The starting design is a nanobody directed at a histidine phosphatase family protein from a Saprospiraceae bacterium. It lies across a largely helical surface, with CDR3 reaching the edge of a strand. All the structures and binding effects described here come from computation, not experiment.

Target sequence: MKKVIIIRHAKSSWNDFNLSDFDRPLDSRGLRDAPLMAERLKKAGHIPQILISSNALRAKTTANYFSTVFDLDVRLVPSLYHGQPDDYLNVITELEEDIKTVALFGHNPGITYIANLIKPGCTDNIPTCGIIVATLSDMMWEEADWNKMTLTELMYPIKN

Starting nanobody: QVQLQESGGGLVQAGGSLRLSCAASGTISRIDTMGWYRQAPGKEREFVATIVNGVIKIYADSVKGRFTISRDNAKNTVYLQMNSLKPEDTAVYYCAVSVNNGTLRLYWGQGTQVTVSS

Backbone model:
Amino acid sequence: MKKVIIIRHAKSSWNDFNLSDFDRPLDSRGLRDAPLMAERLKKAGHIPQILISSNALRAKTTANYFSTVFDLDVRLVPSLYHGQPDDYLNVITELEEDIKTVALFGHNPGITYIANLIKPGCTDNIPTCGIIVATLSDMMWEEADWNKMTLTELMYPIKN
Amino acid sequence: QVQLQESGGGLVQAGGSLRLSCAASGTISRIDTMGWYRQAPGKEREFVATIVNGVIKIYADSVKGRFTISRDNAKNTVYLQMNSLKPEDTAVYYCAVSVNNGTLRLYWGQGTQVTVSS
């Protein structure tokens, strides 16, 4: 059983108009939510062996809170910055077979598209710091496709 | 591989000031962010302040106007100037440093106690 965990970056700020989109930081809500969602993922029993993130500041900062919780480095993959579902799939299909659980950090709309490719109609939006958990049964990573996965969980930050 | 050395905590009267520091050392190519979290007994760790790329400062609402974050890039050291301290600021304060050595890792300090008496 292989597991794919996909995480939308935590809430970011548009308060500084001199910053590029790539360099937009998390806001105070995002800085609260990212560590909490990392702990919730661990408590739910979802344990990644590798963390892979878009290199945009908001995505890699989000992923970095998971690095401590799971004792893993974060690997940066530029193609996930505003990646389409195929950009995520290309990362997945190249994983070594001794990896059974992967976490990928990225952006909408690509992440919301992925959720609906796995289970059509499951949501209209994955919120910031939202988490998709899916499984791939009895299949090599190189054979993976979204329509061959089973959506097992959607986890969202608690509003309040 | 990376070590964080925090200092500057202690006991202070309400309305007083403290300055925390955290120096990062070891194998460091680039620091992306440096910041502070705090945890009071029986509560979850909460965000206090961060400095991003040495320039952008972000504060929790509860500390805005009272706390100032700053960084000495030459020394890889982050500071938190805490003014107008309140009993509610009593907590263990943790330094958090994001290091990019080709891959990214978040390091946490051991924590330094801040106690504000009324």
């Amino acid at each position: 059983m292989k597991k794919v965990i996909i995480i939308r970056h935590a809430k970011s700020s548009w308060n500084d108009f001199n910053l590029s989109d790539f360099d937009r930081p998390l806001d105070s809500r995002g800085l609260r939510d990212a560590p909490l969602m990392a702990e919730r993922l661990k408590k739910a029993g979802h344990i990644p062996q590798i963390l892979i993130s878009s290199n945009a500041l908001r995505a890699k900062t989000t992923a970095n809170y998971f690095s401590t919780v799971f004792d893993l480095d974060v690997r940066l993959v530029p193609s996930l910055y505003h990646g389409q579902p195929d950009d995520y799939l290309n990362v997945i299909t190249e994983l070594e077979e001794d990896i059974k659980t992967v976490a990928l950090f990225g952006h909408n709309p690509g992440i919301t598209y992925i959720a609906n490719l796995i289970k059509p109609g499951c949501t209209d939006n994955i919120p910031t710091c939202g988490i998709i958990v899916a499984t791939l049964s009895d299949m090599m990573w190189e054979e993976a496709d979204w329509n061959k996965m089973t959506l097992t969980e959607l986890m969202y930050p608690i509003k309040n | 591989q990376v070590q964080l050395q925090e200092s500057g905590g202690g006991l202070v009267q309400a309305g007083g000031s403290l300055r925390l520091s955290c120096a990062a050392s070891g194998t460091i190519s680039r620091i992306d962010t440096m910041g502070w979290y705090r945890q009071a007994p029986g509560k979850e760790r909460e965000f206090v302040a961060t400095i991003v790329n040495g320039v952008i400062k972000i504060y929790a609402d509860s500390v805005k106007g009272r706390f100032t974050i700053s960084r000495d890039n030459a020394k890889n050291t982050v500071y938190l100037q805490m003014n107008s301290l309140k009993p509610e600021d009593t907590a263990v304060y943790y330094c958090a440093v994001s290091v990019n050595n080709g891959t990214l890792r978040l390091y946490w300090g051991q924590g330094t106690q801040v106690t504000v008496s009324s």

Residues are numbered sequentially along each chain, not by an antibody scheme. The binder's framework residues Tyr37, Phe47 and Trp108 together cover target Ser28, Leu31, Tyr65 and Thr68. CDR1 pairs with target Lys60, CDR2 rests on target Leu19, Pro25 and Leu57, and CDR3 runs from target Asn64 to Arg75. Each variant mutates the parent, meaning the best binder so far.

## Variant 1

Q: Binder Tyr59 grazes target Ser28, binder Ser98 hydrogen-bonds to target Asn64, and binder Leu106 packs against target Asn64 and Tyr65. How does Tyr59Leu + Ser98Gly + Leu106Val fare?

A: It comes out far behind in the prediction, with no reliable binding mode. Glycine has no hydroxyl to offer and valine has less reach, but the causes cannot be separated.

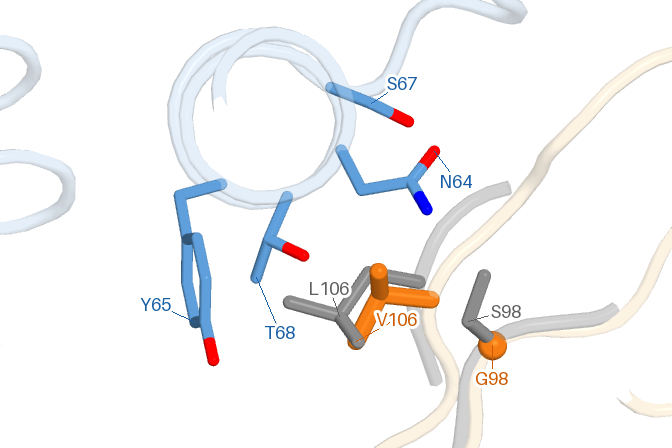
Leu106Val and Ser98Gly near target Asn64, Tyr65, Ser67 and Thr68, with old side chains gray, new ones orange and target residues blue. Throughout, dashed lines are the polar contacts of just the one model drawn; the text follows the consensus of the predictions, so the two can differ.

## Variant 2

Q: Binder Asn53 brushes target Leu57, while binder Ile58 sits against target Pro25, Ser28 and Leu31. What does Asn53Ser + Ile58Asn do?

A: The prediction puts it far behind and finds no convincing placement. A polar amide probably suits the proline and leucine patch poorly, though Ser53 may contribute.

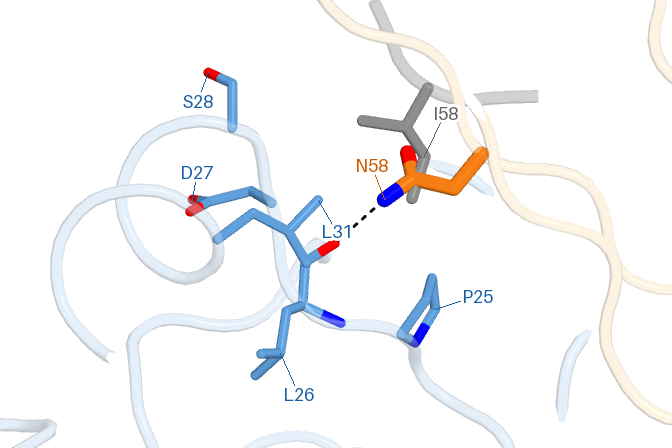
Ile58Asn beside target Pro25, Ser28 and Leu31.

## Variant 3

Q: Binder Leu104 lies against target Lys60, Asn64 and Val74, making a backbone-to-backbone hydrogen bond with the valine. What happens with Leu104Asp?

A: This variant falls far behind, and its modelled position is uncertain. Despite the nearby lysine, shielding a carboxylate from water here likely costs too much.

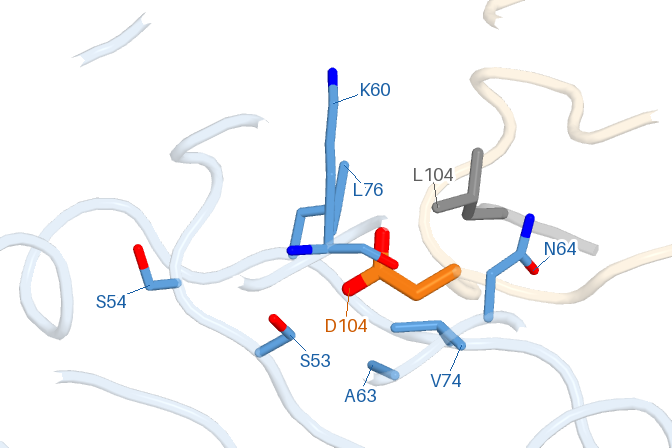
Leu104Asp overlaid on the parent's pose, near target Lys60, Asn64 and Val74.

## Variant 4

Q: Binder Thr103 hydrogen-bonds to target Asp73 and touches target Val74 and Arg75. With the packing at binder Ile58 and Leu104 also in play, where does Ile58Tyr + Thr103Tyr + Leu104His land?

A: Far behind in the prediction, without a dependable arrangement. Three new rings may crowd the interface, but none is tested alone.

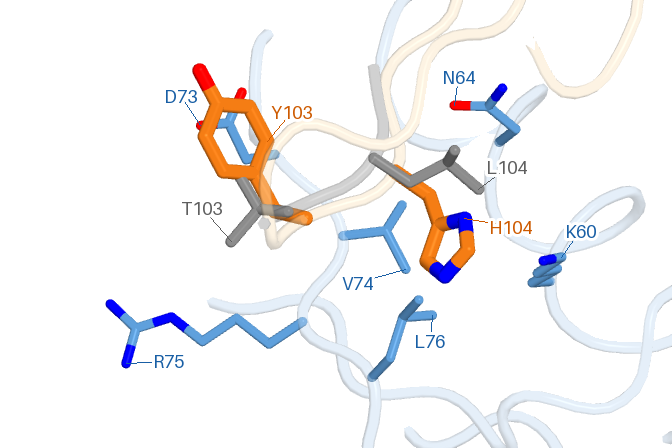
Leu104His and Thr103Tyr overlaid on the parent's pose, near target Lys60, Asp73, Val74 and Arg75.

## Variant 5

Q: Binder Ser98 hydrogen-bonds to target Asn64, and binder Asn100 just reaches target Leu76. What comes of Ser98Thr + Asn100Asp?

A: The pair comes out far behind in the prediction. Thr98 keeps the bond and adds packing, Asp100 finds no steady partner, and binder Leu106 loses its backbone bond to target Asn64. The extra methyl may be hard to accommodate in this version of the loop.

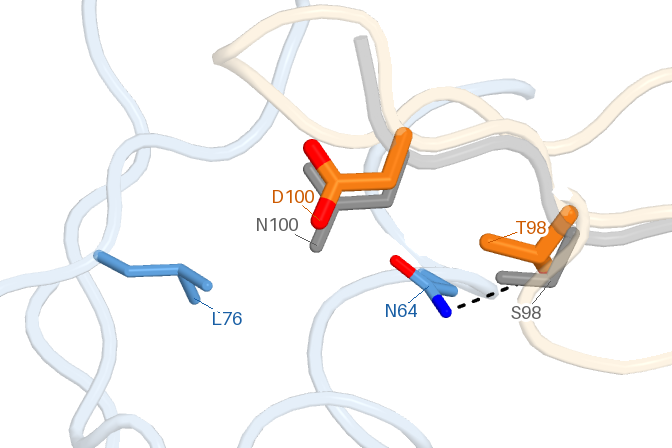
Ser98Thr and Asn100Asp with target Asn64 and Leu76.

## Variant 6

Q: Binder Asp32 forms a salt bridge with target Lys60, binder Arg105 bridges to target Asp71 and Asp73, and binder Leu106 covers target Tyr65. How does Asp32Asn + Arg105Leu + Leu106Lys compare?

A: It trails far behind, with no trustworthy predicted complex. Removing the salt bridges and putting charge at a nonpolar contact are both plausible causes.

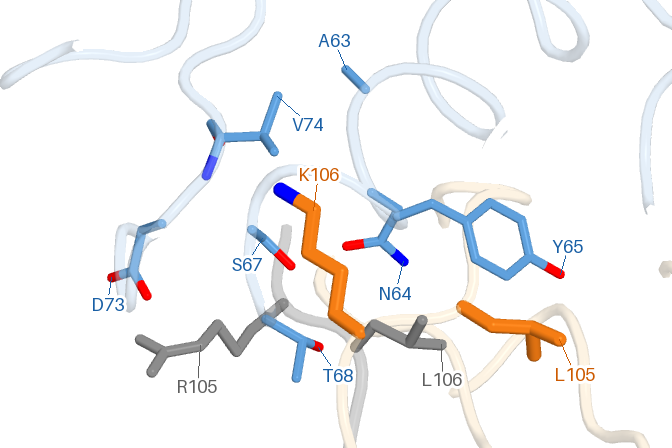
Arg105Leu and Leu106Lys overlaid on the parent's pose, near target Asn64, Tyr65 and Asp73.

## Variant 7

Q: Binder Ile56 touches target Leu19, and binder Arg105 pairs with target Asp71 and Asp73. What follows from Ile56Tyr + Arg105Thr?

A: In the prediction it drops far behind. The nanobody shifts, with Tyr56 meeting target Pro25 and Leu57 and Thr105 touching only target Asp73. Binder Tyr37 loses its hold on target Leu31 and Tyr65, and binder Glu44 approaches the like-charged target Glu39. Either mutation could drive this apparently costly movement.

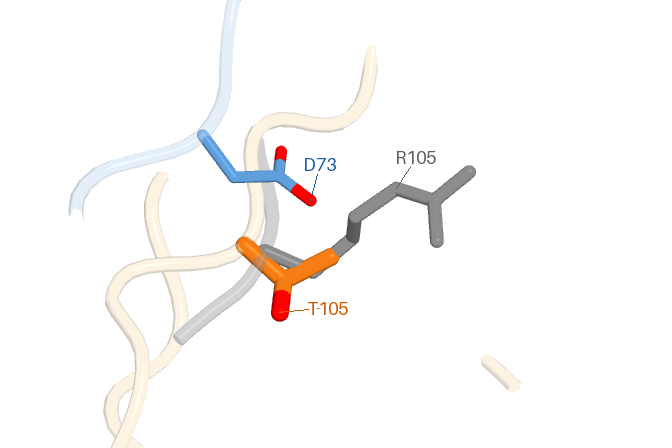
Arg105Thr beside target Asp73, with the old binder overlaid on the new pose.

## Variant 8

Q: Besides packing on target Asn64 and Tyr65, binder Leu106 makes backbone hydrogen bonds to target Asn64, Ser67 and Thr68. What is the effect of Leu106Ile?

A: Isoleucine comes out far behind, and the prediction cannot place the binder securely. Size and hydrophobicity barely change, so shape probably matters: branching next to the backbone may disturb both packing and bonding.

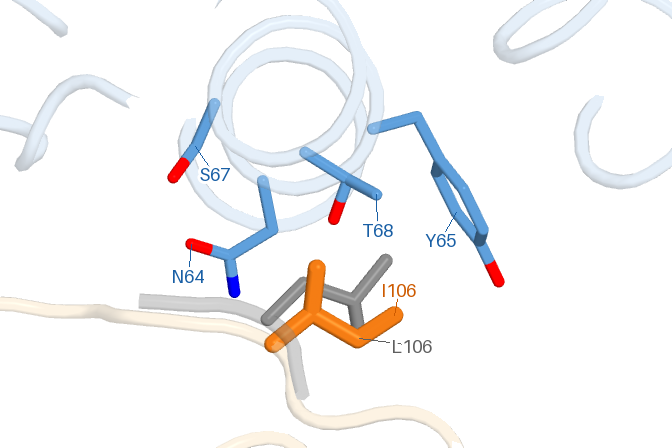
Leu106Ile among target Asn64, Tyr65, Ser67 and Thr68.

## Variant 9

Q: Binder Asp32 pairs with target Lys60. How does Asp32Leu do?

A: The prediction leaves it far behind, with no settled docking position. Leucine cannot balance the lysine's charge, which suggests that this salt bridge helps anchor the nanobody.

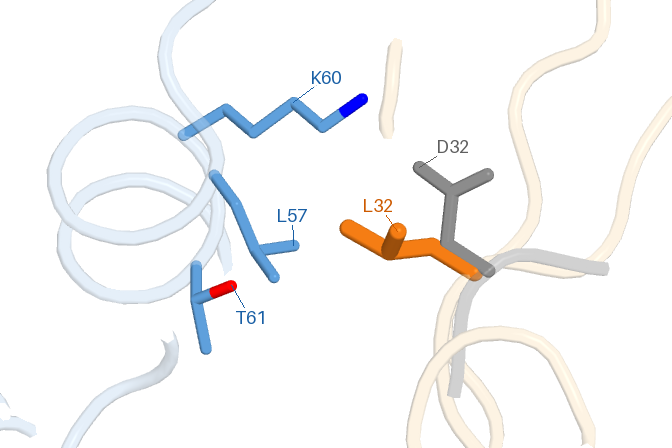
Asp32Leu overlaid on the parent's pose, near target Leu57, Lys60 and Thr61.

## Variant 10

Q: Binder Arg105 rests on target Asp71 and Leu72 and makes salt bridges to target Asp71 and Asp73. What does Arg105Tyr bring?

A: It comes out ahead in the prediction and becomes the parent. Tyr105 spreads over target Ser67, Asp71, Leu72 and Asp73 and hydrogen-bonds to Asp71. Broader packing plus a polar bond seems to outweigh the lost charge pairing.

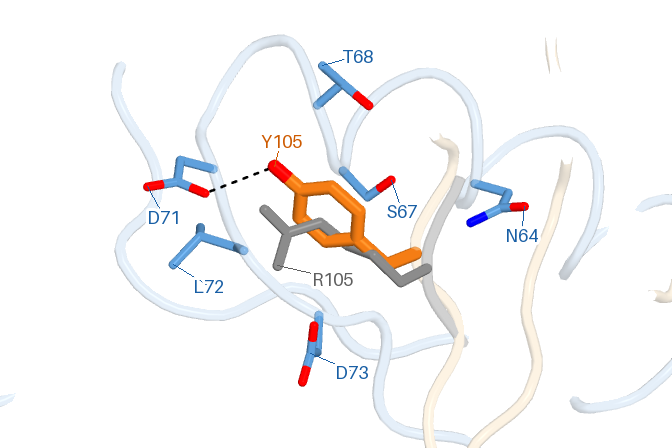
Arg105Tyr with target Ser67, Asp71, Leu72 and Asp73.

## Variant 11

Q: Binder Ser98 bonds to target Asn64, and binder Tyr105 covers target Ser67 and Asp71 through Asp73. Where does Ser98Thr + Tyr105Arg stand?

A: Far behind the parent in the prediction. Arg105 regains its salt bridges, while Thr98 bonds to and packs against target Asn64. Giving up the ring's coverage likely accounts for some of the loss, and threonine may add to it.

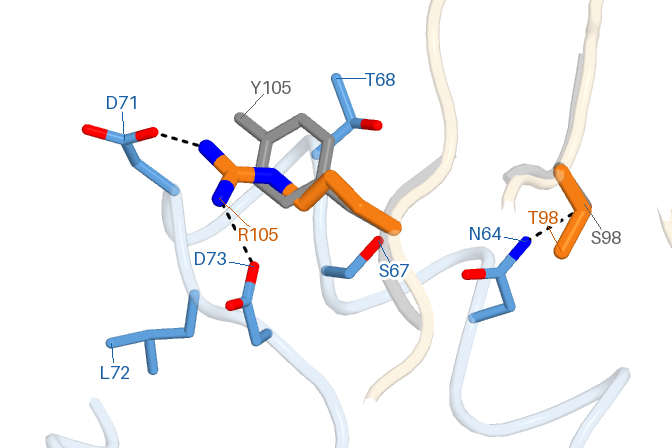
Tyr105Arg and Ser98Thr near target Asn64, Ser67, Asp71 and Asp73.

## Variant 12

Q: Binder Tyr59 only skims target Ser28, whereas binder Leu106 packs on target Asn64 and Tyr65. What results from Tyr59Asn + Leu106Glu?

A: The variant ends far behind, lacking a credible modelled fit. Glutamate in leucine's snug site is the likelier cause, although the mutations are not separated.

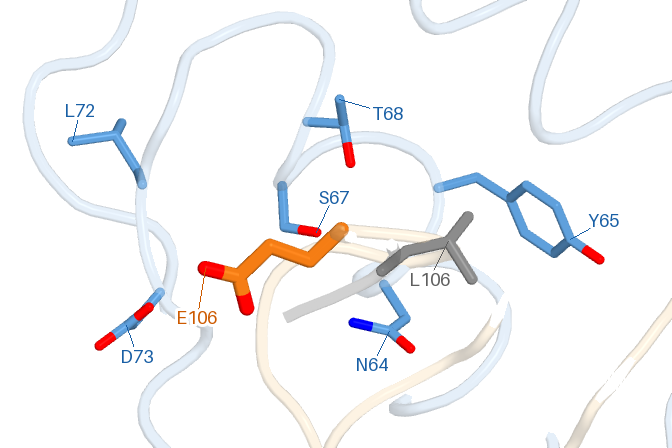
Leu106Glu overlaid on the parent's pose, near target Asn64, Tyr65, Ser67 and Thr68.

## Variant 13

Q: Binder Leu104, Tyr105 and Leu106 together contact the target from Lys60 to Val74. How does Leu104Asp + Tyr105Ile + Leu106Trp turn out?

A: It comes out far behind, and no clear complex is predicted. Asp104 was already damaging alone, and losing the tyrosine or enlarging position 106 may compound that.

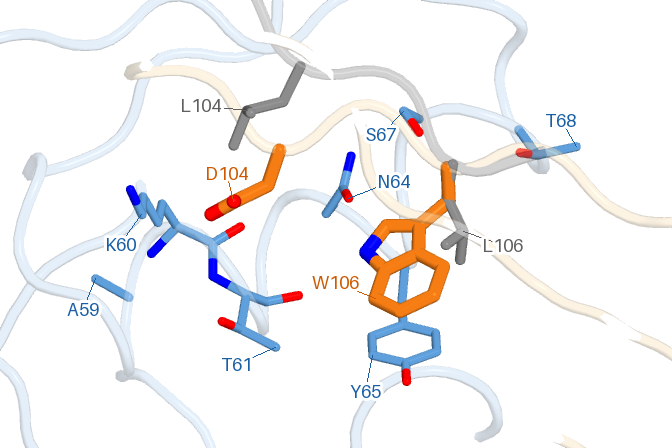
Leu104Asp and Leu106Trp overlaid on the parent's pose, near target Lys60, Asn64 and Tyr65.

## Variant 14

Q: Binder Leu104 packs against target Lys60, Asn64 and Val74. What does Leu104Ala change?

A: The prediction places it far behind. Ala104 keeps the backbone bond to target Val74 but none of the packing. Binder Tyr105 stops packing on target Asp71, and a hydrogen bond to target Thr68 is lost by binder Leu106 and gained by binder Trp108. With these neighbors, the loop seems to need leucine's support.

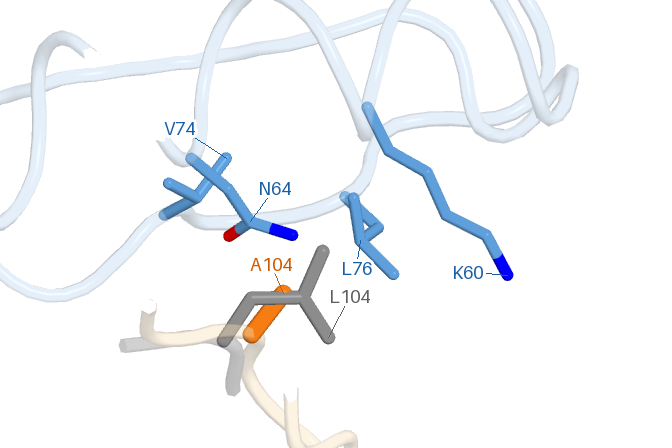
Leu104Ala near target Lys60, Asn64 and Val74.

## Variant 15

Q: Binder Ser98 and Leu104 both meet target Asn64, and binder Tyr105 bonds to target Asp71. How does Ser98Thr + Leu104Ala + Tyr105Arg perform?

A: The combination comes out ahead in the prediction and is the new parent. Thr98 packs on target Asn64 without its hydrogen bond, while Ala104 touches target Lys60 and keeps the backbone bond to target Val74. Arg105 restores its salt bridges and adds a backbone bond to target Asn64.

Variants 11 and 14 split these same mutations between them, and both fell behind, so the effects depend on one another. Perhaps the smaller residue at 104 lets the loop settle around the larger one at 98.

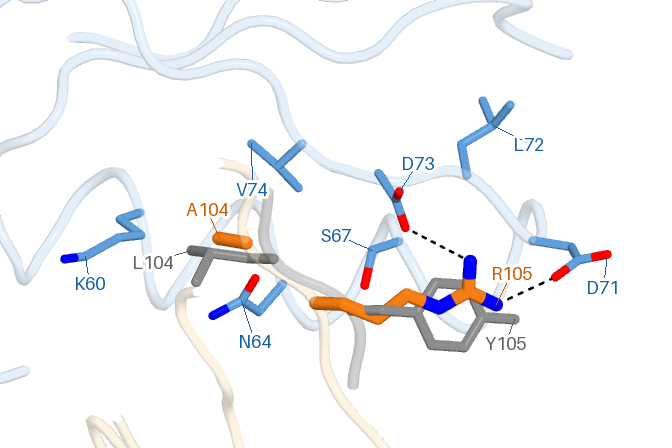
Tyr105Arg and Leu104Ala near target Lys60, Asn64, Asp71, Asp73 and Val74.

## Variant 16

Q: Binder Arg30 sits near the like-charged target Lys60, and binder Thr103 touches target Asp73 and Val74. What is the outcome of Arg30Phe + Thr103Arg?

A: It lands far behind in the prediction. Phe30 makes no lasting contact, Arg103 lies against target Asp73 and Arg75, and binder Ala104 leaves target Lys60. Repulsion from target Arg75 may outweigh any relief at position 30.

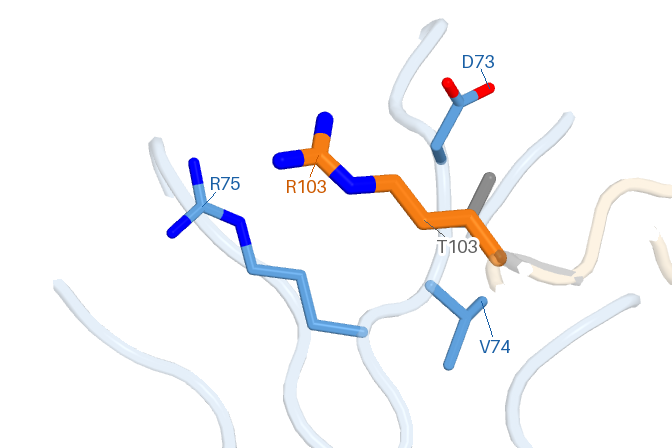
Thr103Arg beside target Asp73, Val74 and Arg75.

## Variant 17

Q: Binder Val55 has no steady contact, and binder Asn100 grazes target Lys60 and Leu76. What does Val55Arg + Asn100Asp yield?

A: This pair comes out ahead in the prediction and is kept. Arg55 forms a salt bridge with target Asp16 and Asp100 forms one with target Lys60, although binder Thr103 stops packing on target Asp73 and Val74. Either bridge may supply the gain. Asp100 had no partner in variant 5, so its value probably depends on the remodelled loop.

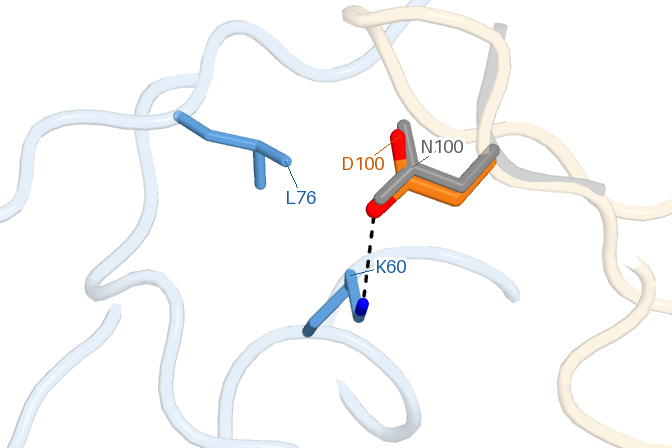
Asn100Asp with target Lys60 and Leu76.

## The resulting design

Variant 17 is the best overall, carrying Val55Arg + Ser98Thr + Asn100Asp + Leu104Ala. It comes out far ahead of the start in the prediction, with a confidently modelled interface.

Final nanobody: QVQLQESGGGLVQAGGSLRLSCAASGTISRIDTMGWYRQAPGKEREFVATIVNGRIKIYADSVKGRFTISRDNAKNTVYLQMNSLKPEDTAVYYCAVTVDNGTARLYWGQGTQVTVSS

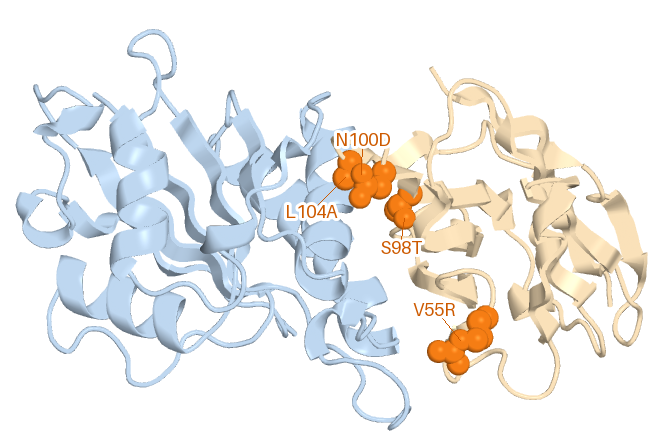
The final complex, with the target pale blue, the binder pale orange and side chains that differ from the start as orange spheres.

## What this target wants

The predictions favor leucine at binder position 106, against target Asn64 and Tyr65, and aspartate at binder position 32, facing target Lys60. The best design also retains binder Ile56 and Ile58 around target Pro25, along with the aromatic framework contacts of binder Tyr37, Phe47 and Trp108.

Binder positions 98, 104 and 105 are best chosen together. Serine and leucine at the first two suit tyrosine at 105, while threonine and alanine do better with arginine, which pairs with target Asp71 and Asp73. Both arrangements keep the backbone bond to target Val74. On the second, the predictions favor adding binder Arg55 and Asp100 together, opposite target Asp16 and Lys60.

They disfavor even a leucine isomer at binder position 106, aspartate at 104 and loss of the charge at 32. On weaker evidence from combined mutations, they also argue against asparagine or tyrosine at binder position 58 and a positive charge beside target Arg75.